User: A serine on one of the target's helices lies amid the loops of a designed nanobody. What are the two proteins?

Expert: The target is a putative sugar-phosphate nucleotidyl transferase from Prochlorococcus marinus. Every structure and binding verdict here is computed, and none rests on experiment.

User: These are the sequences, each numbered sequentially, without an antibody scheme.

Target: MKNEYKALLLSAGLGTRLRPLTNDIPKCLVEINNKPILHMWLDKLQNLEINSVLINTHYLANKVYESIQRWNSKNLKVYTIYEKELIGTAGTLINNLSFFKGSKGLILHADNVTDDDLKELIKAHKNRPSKALITMLTFETENPEQCGVIELDNNNLVKGFYEKISNPPTKLANGAIYAFDEDFIEYLSNFNLEHGDISLDIIPKINGRIFTYKTNSNFIDIGTHTNLKKARELWK

Starting nanobody: QVQLQESGGGLVQPGGSLRLSCAASGSDIPIETMGWYRQPPGKQREWVATIKLYGRPKYADSVKGRFAISRDNAKNTVYLQMNDLKPEDTAVYYCNAKQFDHESWGQGTQVTVSS

In silico complex, binder last:
């Protein structure tokens, strides 16, 4: 349904592992098949008929603003918030809860690439068990030691979460794409957190209340030159 | 375009109290951060207090324990209760609203603490 969802697109990363490429380009503007990753996400949100998106900026923020201006918007409203200091993904979310007031929400990271159109994630969220507060997109990884891996109960709810450990119990990884309703915003309104990461400071506190949708689409975290090369080969 | 209207300033003796109000209008999205700044005579504008929509008040050290910021989200109004006022609190007090990359200011209201 049009106007049901708003999105937070997390875009402020320094991209240090992609240097020297990211010396002059923020990570979210790295290109796959001649298209900035940021534009790939904006196209996806527009095709979902998302109401509006909030994009946080930090590193090389003026280049991000110029890139947004060149993106061919139709009905998606794009808002930006400059962050003078890096406050982490949870810090950005908690400092901007008003954006989601009266709305359902998506959280996305502009350092990942996928050809999942997110329609099945939204459907899964609508059909979630009643105790589920959010729905997480998951993917199968060949490198679970480099990921936040999850264990599921019999109802596809997260019962365990393990960030980058040496002997992970599964190959099922957190894709860091989350769907939620306003009750999650109400829950978060009680947090006193100025800095933090969603995967470290929020996810563990809602264990047992996270429903999951496993994508069968391609999903790549482009945090390294190796993964960027893999993504560029895959989406030629 | 957020528009801000302050009220409640005036002349008060040291040790007295005033309550400032600031009503916000013109925003389709709830305002995340509202606050108060002040400009003492001959000085630059300085931060006094802020409060987020879902948040906890924050204060400058010079006013902690004497000033209290609060907001009424239904009326889009922020308040500053100022107790135990001192001559150094004399300033024009400005309401401030931050909404993403946009910042809005009120016209200011004069507070004068004088014996």
């Amino acid at each position: 349904m049009k106007n049901e969802y708003k999105a937070l697109l997390l875009s402020a990363g320094l991209g240090t592992r992609l240097r020297p490429l990211t010396n002059d380009i923020p990570k979210c503007l790295v290109e796959i098949n001649n298209k900035p990753i940021l534009h790939m996400w904006l196209d996806k949100l527009q095709n979902l008929e998302i109401n509006s998106v909030l994009i946080n900026t930090h590193y090389l923020a003026n280049k991000v603003y110029e890139s947004i201006q060149r993106w061919n918007s139709k009905n998606l409203k794009v808002y930006t918030i400059y962050e003078k200091e890096l406050i982490g993904t949870a810090g950005t979310l908690i400092n901007n809860l008003s954006f989601f007031k009266g709305s359902k929400g998506l959280i996305l990271h502009a350092d990942n690439v996928t050809d999942d159109d997110l329609k099945e994630l939204i459907k899964a969220h609508k059909n979630r068990p009643s105790k589920a507060l959010i729905t997480m997109l998951t993917f199968e990884t060949e490198n679970p030691e480099q990921c936040g891996v999850i264990e599921l109960d019999n109802n596809n709810l997260v019962k365990g979460f393990y960030e980058k450990i040496s002997n992970p119990p599964t190959k099922l990884a957190n894709g860091a794409i989350y769907a939620f309703d306003e009750d999650f915003i109400e829950y978060l309104s009680n947090f006193n957190l100025e800095h933090g990461d969603i995967s470290l400071d929020i996810i563990p506190k809602i264990n047992g209340r996270i429903f999951t949708y496993k994508t069968n689409s391609n999903f790549i975290d482009i945090g390294t030159h190796t993964n960027l090369k893999k993504a560029r080969e895959l989406w030629k | 375009q957020v528009q801000l209207q302050e009220s409640g300033g005036g002349l008060v003796q040291p040790g007295g109290s005033l309550r400032l109000s600031c009503a916000a209008s013109g925003s389709d999205i709830p305002i995340e951060t509202m606050g108060w700044y002040r400009q003492p005579p001959g000085k630059q504008r300085e931060w006094v207090a802020t409060i987020k929509l879902y948040g906890r008040p924050k204060y400058a050290d010079s006013v902690k324990g004497r000033f209290a910021i609060s907001r009424d989200n239904a009326k889009n109004t922020v308040y500053l209760q100022m107790n135990d006022l001192k001559p150094e609190d004399t300033a024009v007090y400005y309401c401030n609203a931050k909404q993403f990359d946009h910042e809005s200011w009120g016209q200011g209201t004069q507070v004068t603490v004088s014996s």

Does p.Leu53Pro, in the binder's CDR2, strengthen or weaken the complex?

Expert: It is predicted to weaken it. Leu53 rests against that serine, target Ser98, whereas the mutant has no reliable docking. Proline may reach too little or distort the loop.

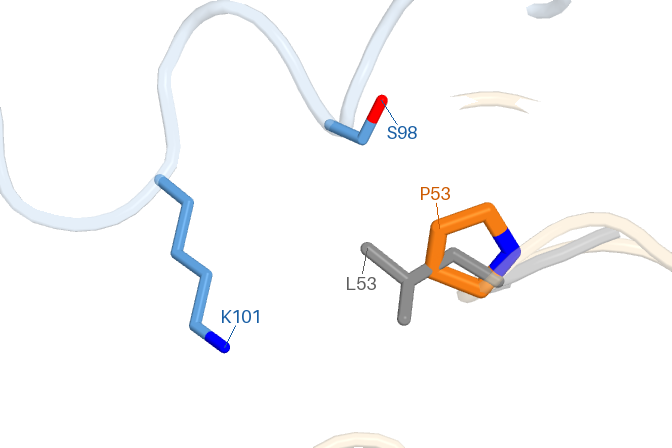
Binder p.Leu53Pro beside target Ser98 and Lys101, with the old side chain gray, the new one orange and target residues blue. In every panel, a dashed line is a polar contact in that particular model; the description keeps to bonds found in a majority of the models.

User: Assess whether p.Asp101Tyr, in CDR3, gains or loses affinity.

Expert: It is expected to lose affinity. Asp101 lies along the target strand from Thr80 to Tyr82, hydrogen bonding to Thr80 and the Tyr82 backbone. With tyrosine the binding mode becomes uncertain, perhaps because a bulky ring cannot reproduce those short polar links.

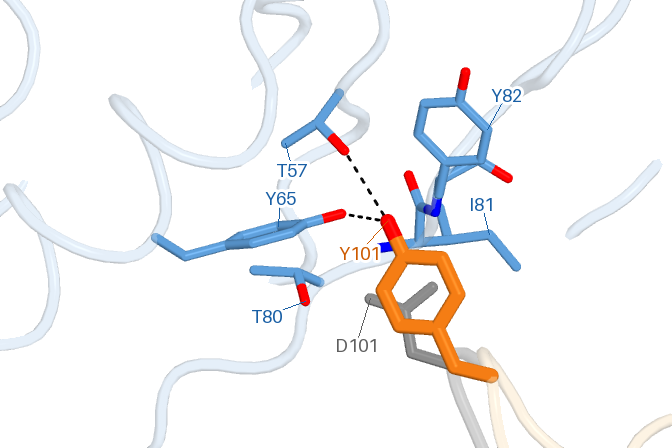
Binder p.Asp101Tyr near target Thr80, Ile81 and Tyr82.

User: Is p.Lys52Glu + p.Asp101Glu likely to be harmful?

Expert: Yes, the prediction is unfavorable. In CDR2, Lys52 hydrogen bonds to target Asn95, and glutamate reverses its charge, while Glu101 keeps its charge but adds length. No dependable complex emerges, and either mutation could be responsible.

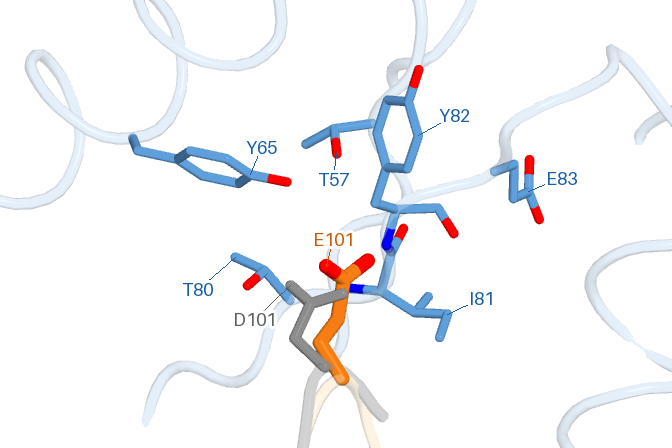
Binder p.Asp101Glu, laid onto the parent's pose, near target Thr80, Ile81 and Tyr82.

User: Would p.Arg56Lys + p.Phe100Trp count as affinity maturation?

Expert: No, modelled affinity erodes. Arg56 in CDR2 has no consistent target partner, while Phe100 in CDR3 nestles against target Leu54, Tyr79 and Phe99. The mutant's placement is unresolved. Tryptophan might crowd that patch, though it is not tested alone.

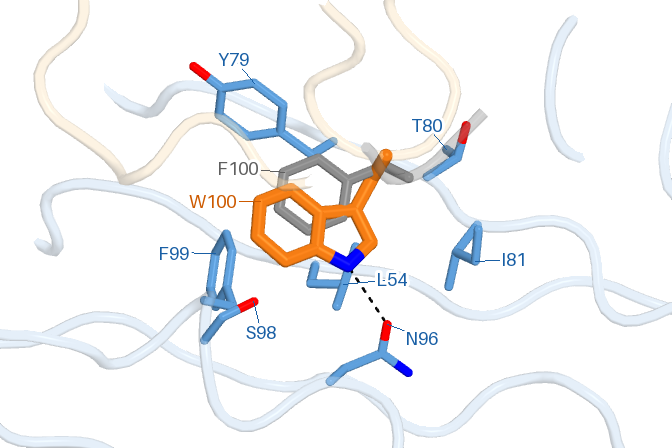
Binder p.Phe100Trp among target Leu54, Tyr79 and Phe99.

User: Does p.Glu32Asp + p.Asp101Met make the complex stronger or weaker?

Expert: Weaker, by prediction. Glu32 in CDR1 touches target Asn95 and Asn96 and hydrogen bonds to both the side chain and backbone of Ser98. Aspartate may fall short, and methionine removes the carboxylate at 101. The mutant does not dock convincingly, so the starting design remains the parent sequence.

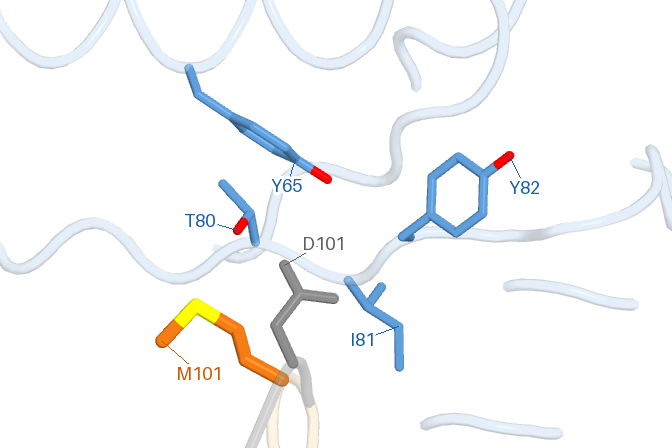
Binder p.Asp101Met near target Thr80, Ile81 and Tyr82.

User: Is p.Ile29Pro + p.Arg56Lys likely to gain or lose affinity?

Expert: It is predicted to gain, and both mutations enter the parent sequence. Ile29 in CDR1 only grazes target Tyr79 and Phe99, whereas proline sits against both rings. Position 56 still has no steady partner, which suggests, without proving, that proline drives the gain.

Elsewhere, Phe100 reaches target Asn96 and Asp101 bonds to the Ile81 backbone. Binder Pro30 leaves target Lys101, and Glu32 gives up Asn95 and the Ser98 backbone.

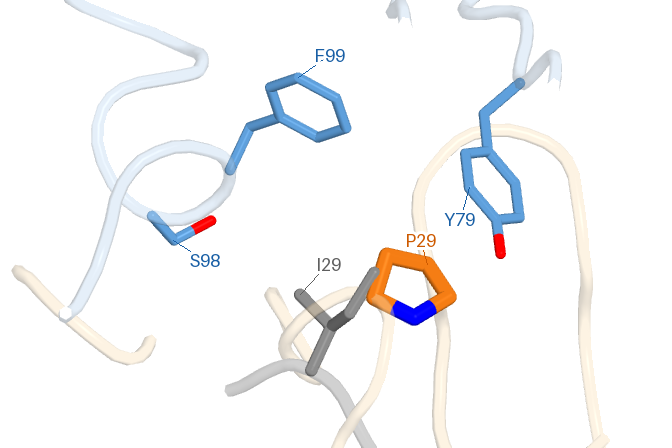
Binder p.Ile29Pro beside target Tyr79 and Phe99.

User: Would p.Phe100Val + p.Asp101Ser harm binding?

Expert: Yes, it is expected to. Phe100 covers target Leu54, Ile81, Asn96 and Phe99, and Asp101 bonds along the strand. Shrinking both leaves no trustworthy pose, plausibly because CDR3 loses too much of its hold.

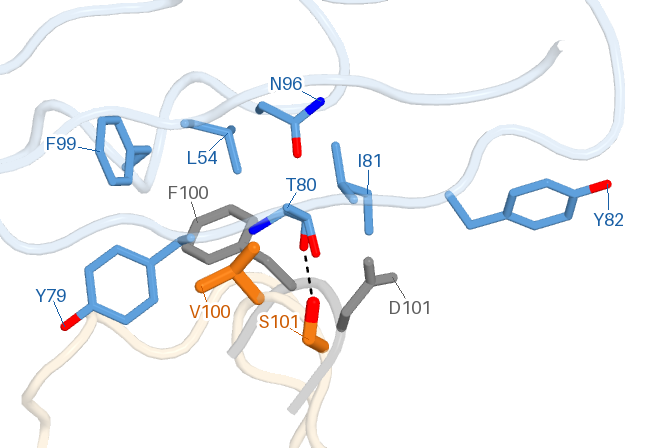
Binder p.Phe100Val + p.Asp101Ser near target Leu54, Ile81, Tyr82 and Phe99.

User: Is p.Phe100Leu an affinity-maturing mutation?

Expert: Yes, predicted affinity rises greatly, and leucine joins the parent sequence. It trades phenylalanine's broad contacts for target Tyr79, and Asp101 lets go of Thr80. Meanwhile Glu32 gains hydrogen bonds to the Ser98 side chain and backbone. The contacts do not fully explain so large a gain, but leucine may let the nanobody seat better against the helix.

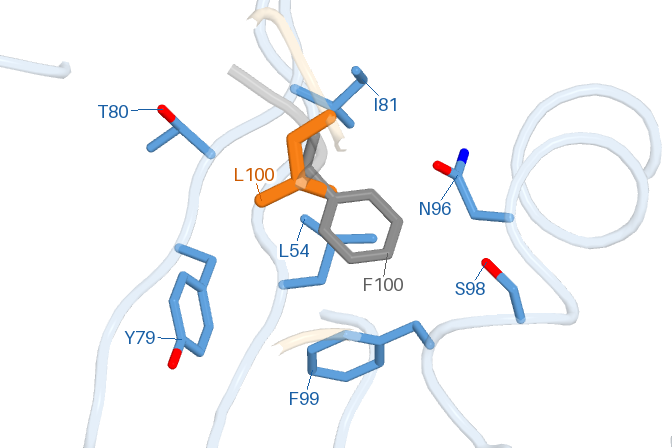
Binder p.Phe100Leu near target Leu54, Tyr79, Ser98 and Phe99.

User: Does p.Glu32Gly + p.Asp101Ser strengthen or weaken the complex?

Expert: It weakens the modelled complex severely. Gly32 merely brushes target Ser98, without glutamate's hydrogen bonds. Ser101 scarcely reaches Ile81 and loses the bond to the Tyr82 backbone. Both polar anchors go together, so their shares cannot be separated.

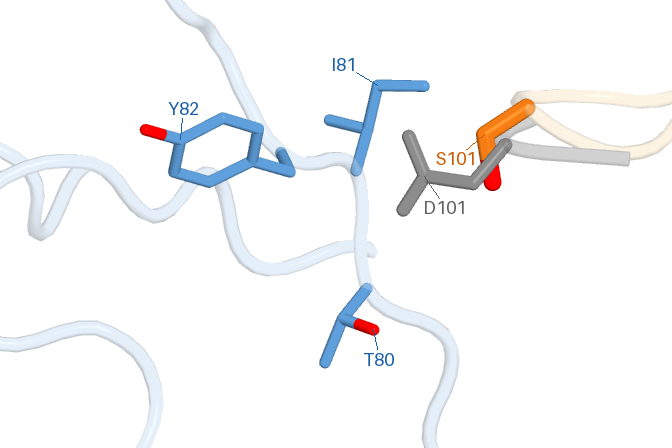
Binder p.Asp101Ser beside target Thr80, Ile81 and Tyr82.

User: Assess p.Glu32Asn + p.Leu100Gln for gain or loss of affinity.

Expert: A large loss is predicted. The mutations replace the carboxylate bonded to target Ser98 and the leucine against Tyr79, and no credible arrangement remains. Polar glutamine probably suits that aromatic surface poorly, but asparagine may contribute too.

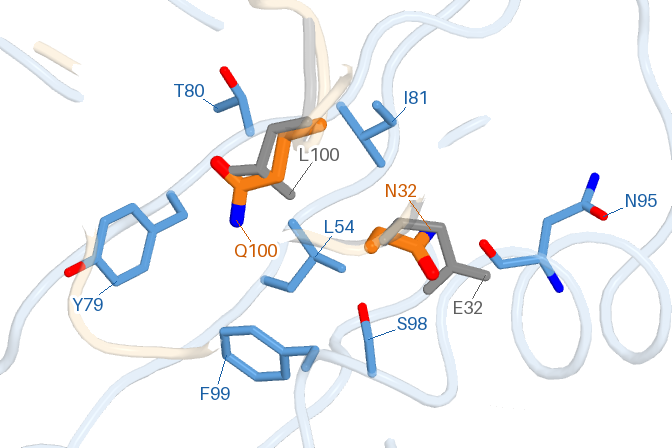
Binder p.Glu32Asn + p.Leu100Gln, laid onto the parent's pose, near target Tyr79, Asn95 and Ser98.

User: Is p.Pro29Val likely to hurt binding?

Expert: Yes, the model finds it harmful. Valine keeps target Tyr79 but misses Phe99, and binder Asp28 loses its salt bridge to target Lys77. Since isoleucine also fits loosely here, proline's rigid ring may shape CDR1 in a way branched side chains do not.

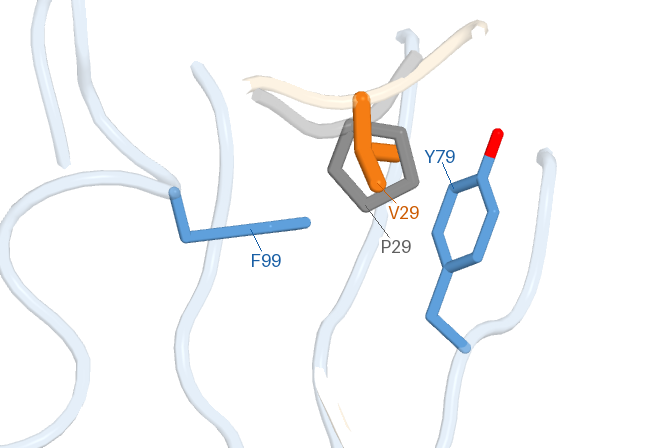
Binder p.Pro29Val beside target Tyr79 and Phe99.

User: Would p.Ile31Thr + p.Asp101Met mature affinity?

Expert: No, computed affinity falls sharply, and the pose is uncertain. Ile31 in CDR1 only skims target Ser98, while Asp101 bonds to the Tyr82 backbone. Losing that bond is the likelier cause, although threonine could also disturb its loop.

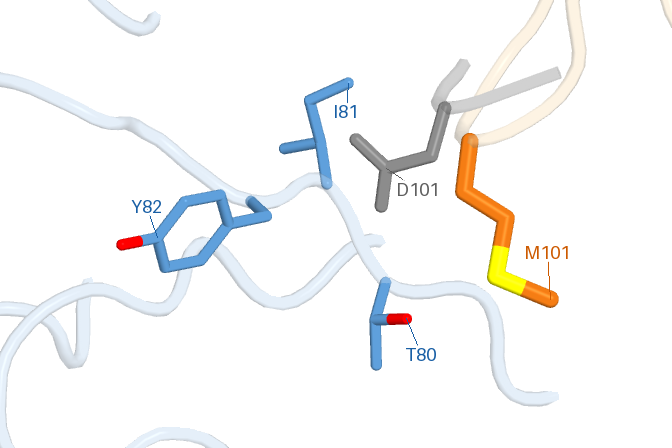
Binder p.Asp101Met, laid onto the parent's pose, near target Thr80, Ile81 and Tyr82.

User: Does p.Leu53Phe tighten or loosen the complex?

Expert: It is predicted to tighten it, and is carried into the parent sequence. Phenylalanine meets the same target residues as leucine, Ser98 and Lys101, perhaps covering them more fully with its flat ring. Binder Lys58 gains a salt bridge to target Glu194, and Glu32 shifts its packing from Ser98 to Asn95 while keeping its hydrogen bonds.

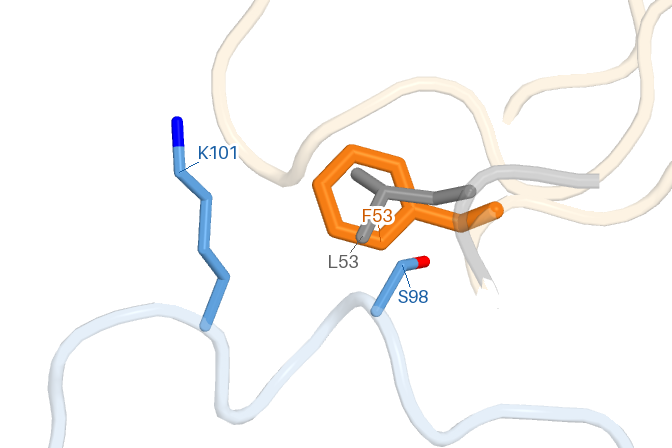
Binder p.Leu53Phe beside target Ser98 and Lys101.

User: Would p.Glu32Asn alone gain or lose affinity?

Expert: It is expected to lose affinity. Asparagine hydrogen bonds to target Asn96, but forfeits the Ser98 bonds and the Asn95 contact. Leu100 picks up target Leu54 and Ile81, apparently too little to compensate.

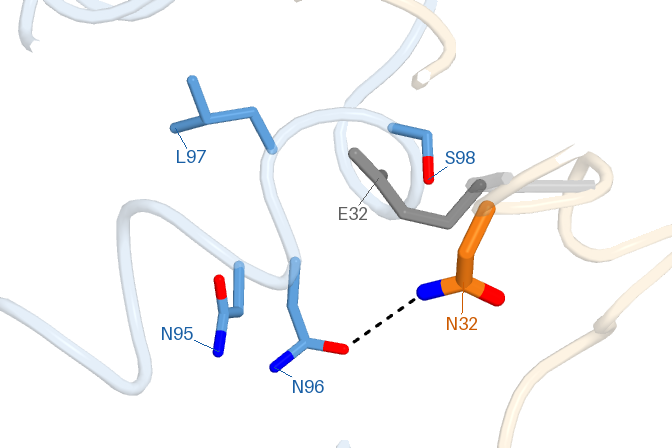
Binder p.Glu32Asn near target Asn95, Asn96 and Ser98.

User: Is p.Glu32Lys likely to be detrimental?

Expert: Yes, the predicted harm is large. Lysine still lies against target Asn95 but makes no bonds to Ser98. Its amine cannot accept hydrogen bonds as a carboxylate does, so length alone seems insufficient.

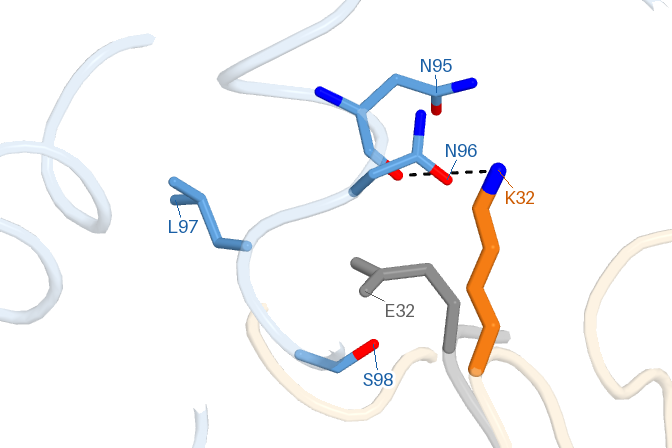
Binder p.Glu32Lys near target Asn95 and Ser98.

User: On the current parent sequence, does p.Asp101Tyr mature affinity?

Expert: No, it greatly erodes predicted affinity. Aspartate fits against target Ile81 and Tyr82 and bonds to the Tyr82 backbone, whereas tyrosine makes only glancing contact with Ile81. As in the starting design, the strand seems to prefer the compact acid.

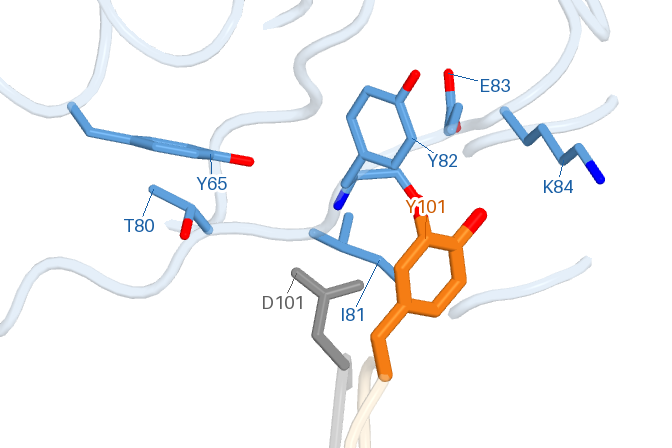
Binder p.Asp101Tyr near target Thr80, Ile81 and Tyr82.

User: Which design comes out best overall?

Expert: The one carrying p.Ile29Pro + p.Leu53Phe + p.Arg56Lys + p.Phe100Leu. Its interface is confidently modelled, and its predicted binding is far better than the starting design's.

Final nanobody: QVQLQESGGGLVQPGGSLRLSCAASGSDPPIETMGWYRQPPGKQREWVATIKFYGKPKYADSVKGRFAISRDNAKNTVYLQMNDLKPEDTAVYYCNAKQLDHESWGQGTQVTVSS

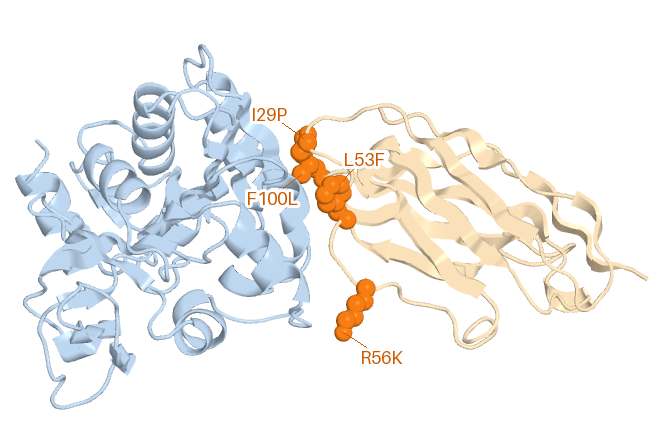
The whole final complex, with the target pale blue, the binder pale orange and side chains that differ from the start as orange spheres.

User: What does this target want from a binder?

Expert: The predictions favor two acidic anchors: binder Glu32, hydrogen bonding to target Ser98, and binder Asp101, bonding to the target's Tyr82 backbone. They also favor well-fitted nonpolar side chains, with proline at 29 against target Tyr79 and Phe99, leucine at 100 against Tyr79, and phenylalanine at 53 over Ser98 and Lys101.

Binder Tyr54 lies against target Leu97, Ser98, Ile185 and Ser189 and bonds to Glu182. Binder Lys52 bonds to target Asn95, while binder Asp28 and Lys58 pair with target Lys77 and Glu194. None of these four is varied alone, so their importance is less certain.

The predictions argue against asparagine or lysine at 32, tyrosine at 101, proline at 53 and branched side chains at 29. Other replacements of the two acids, and tryptophan, valine or glutamine at 100, fare poorly too, but are seen only in combinations. Extra contact alone is a poor guide, since at 100 the model prefers leucine to the more widely touching phenylalanine.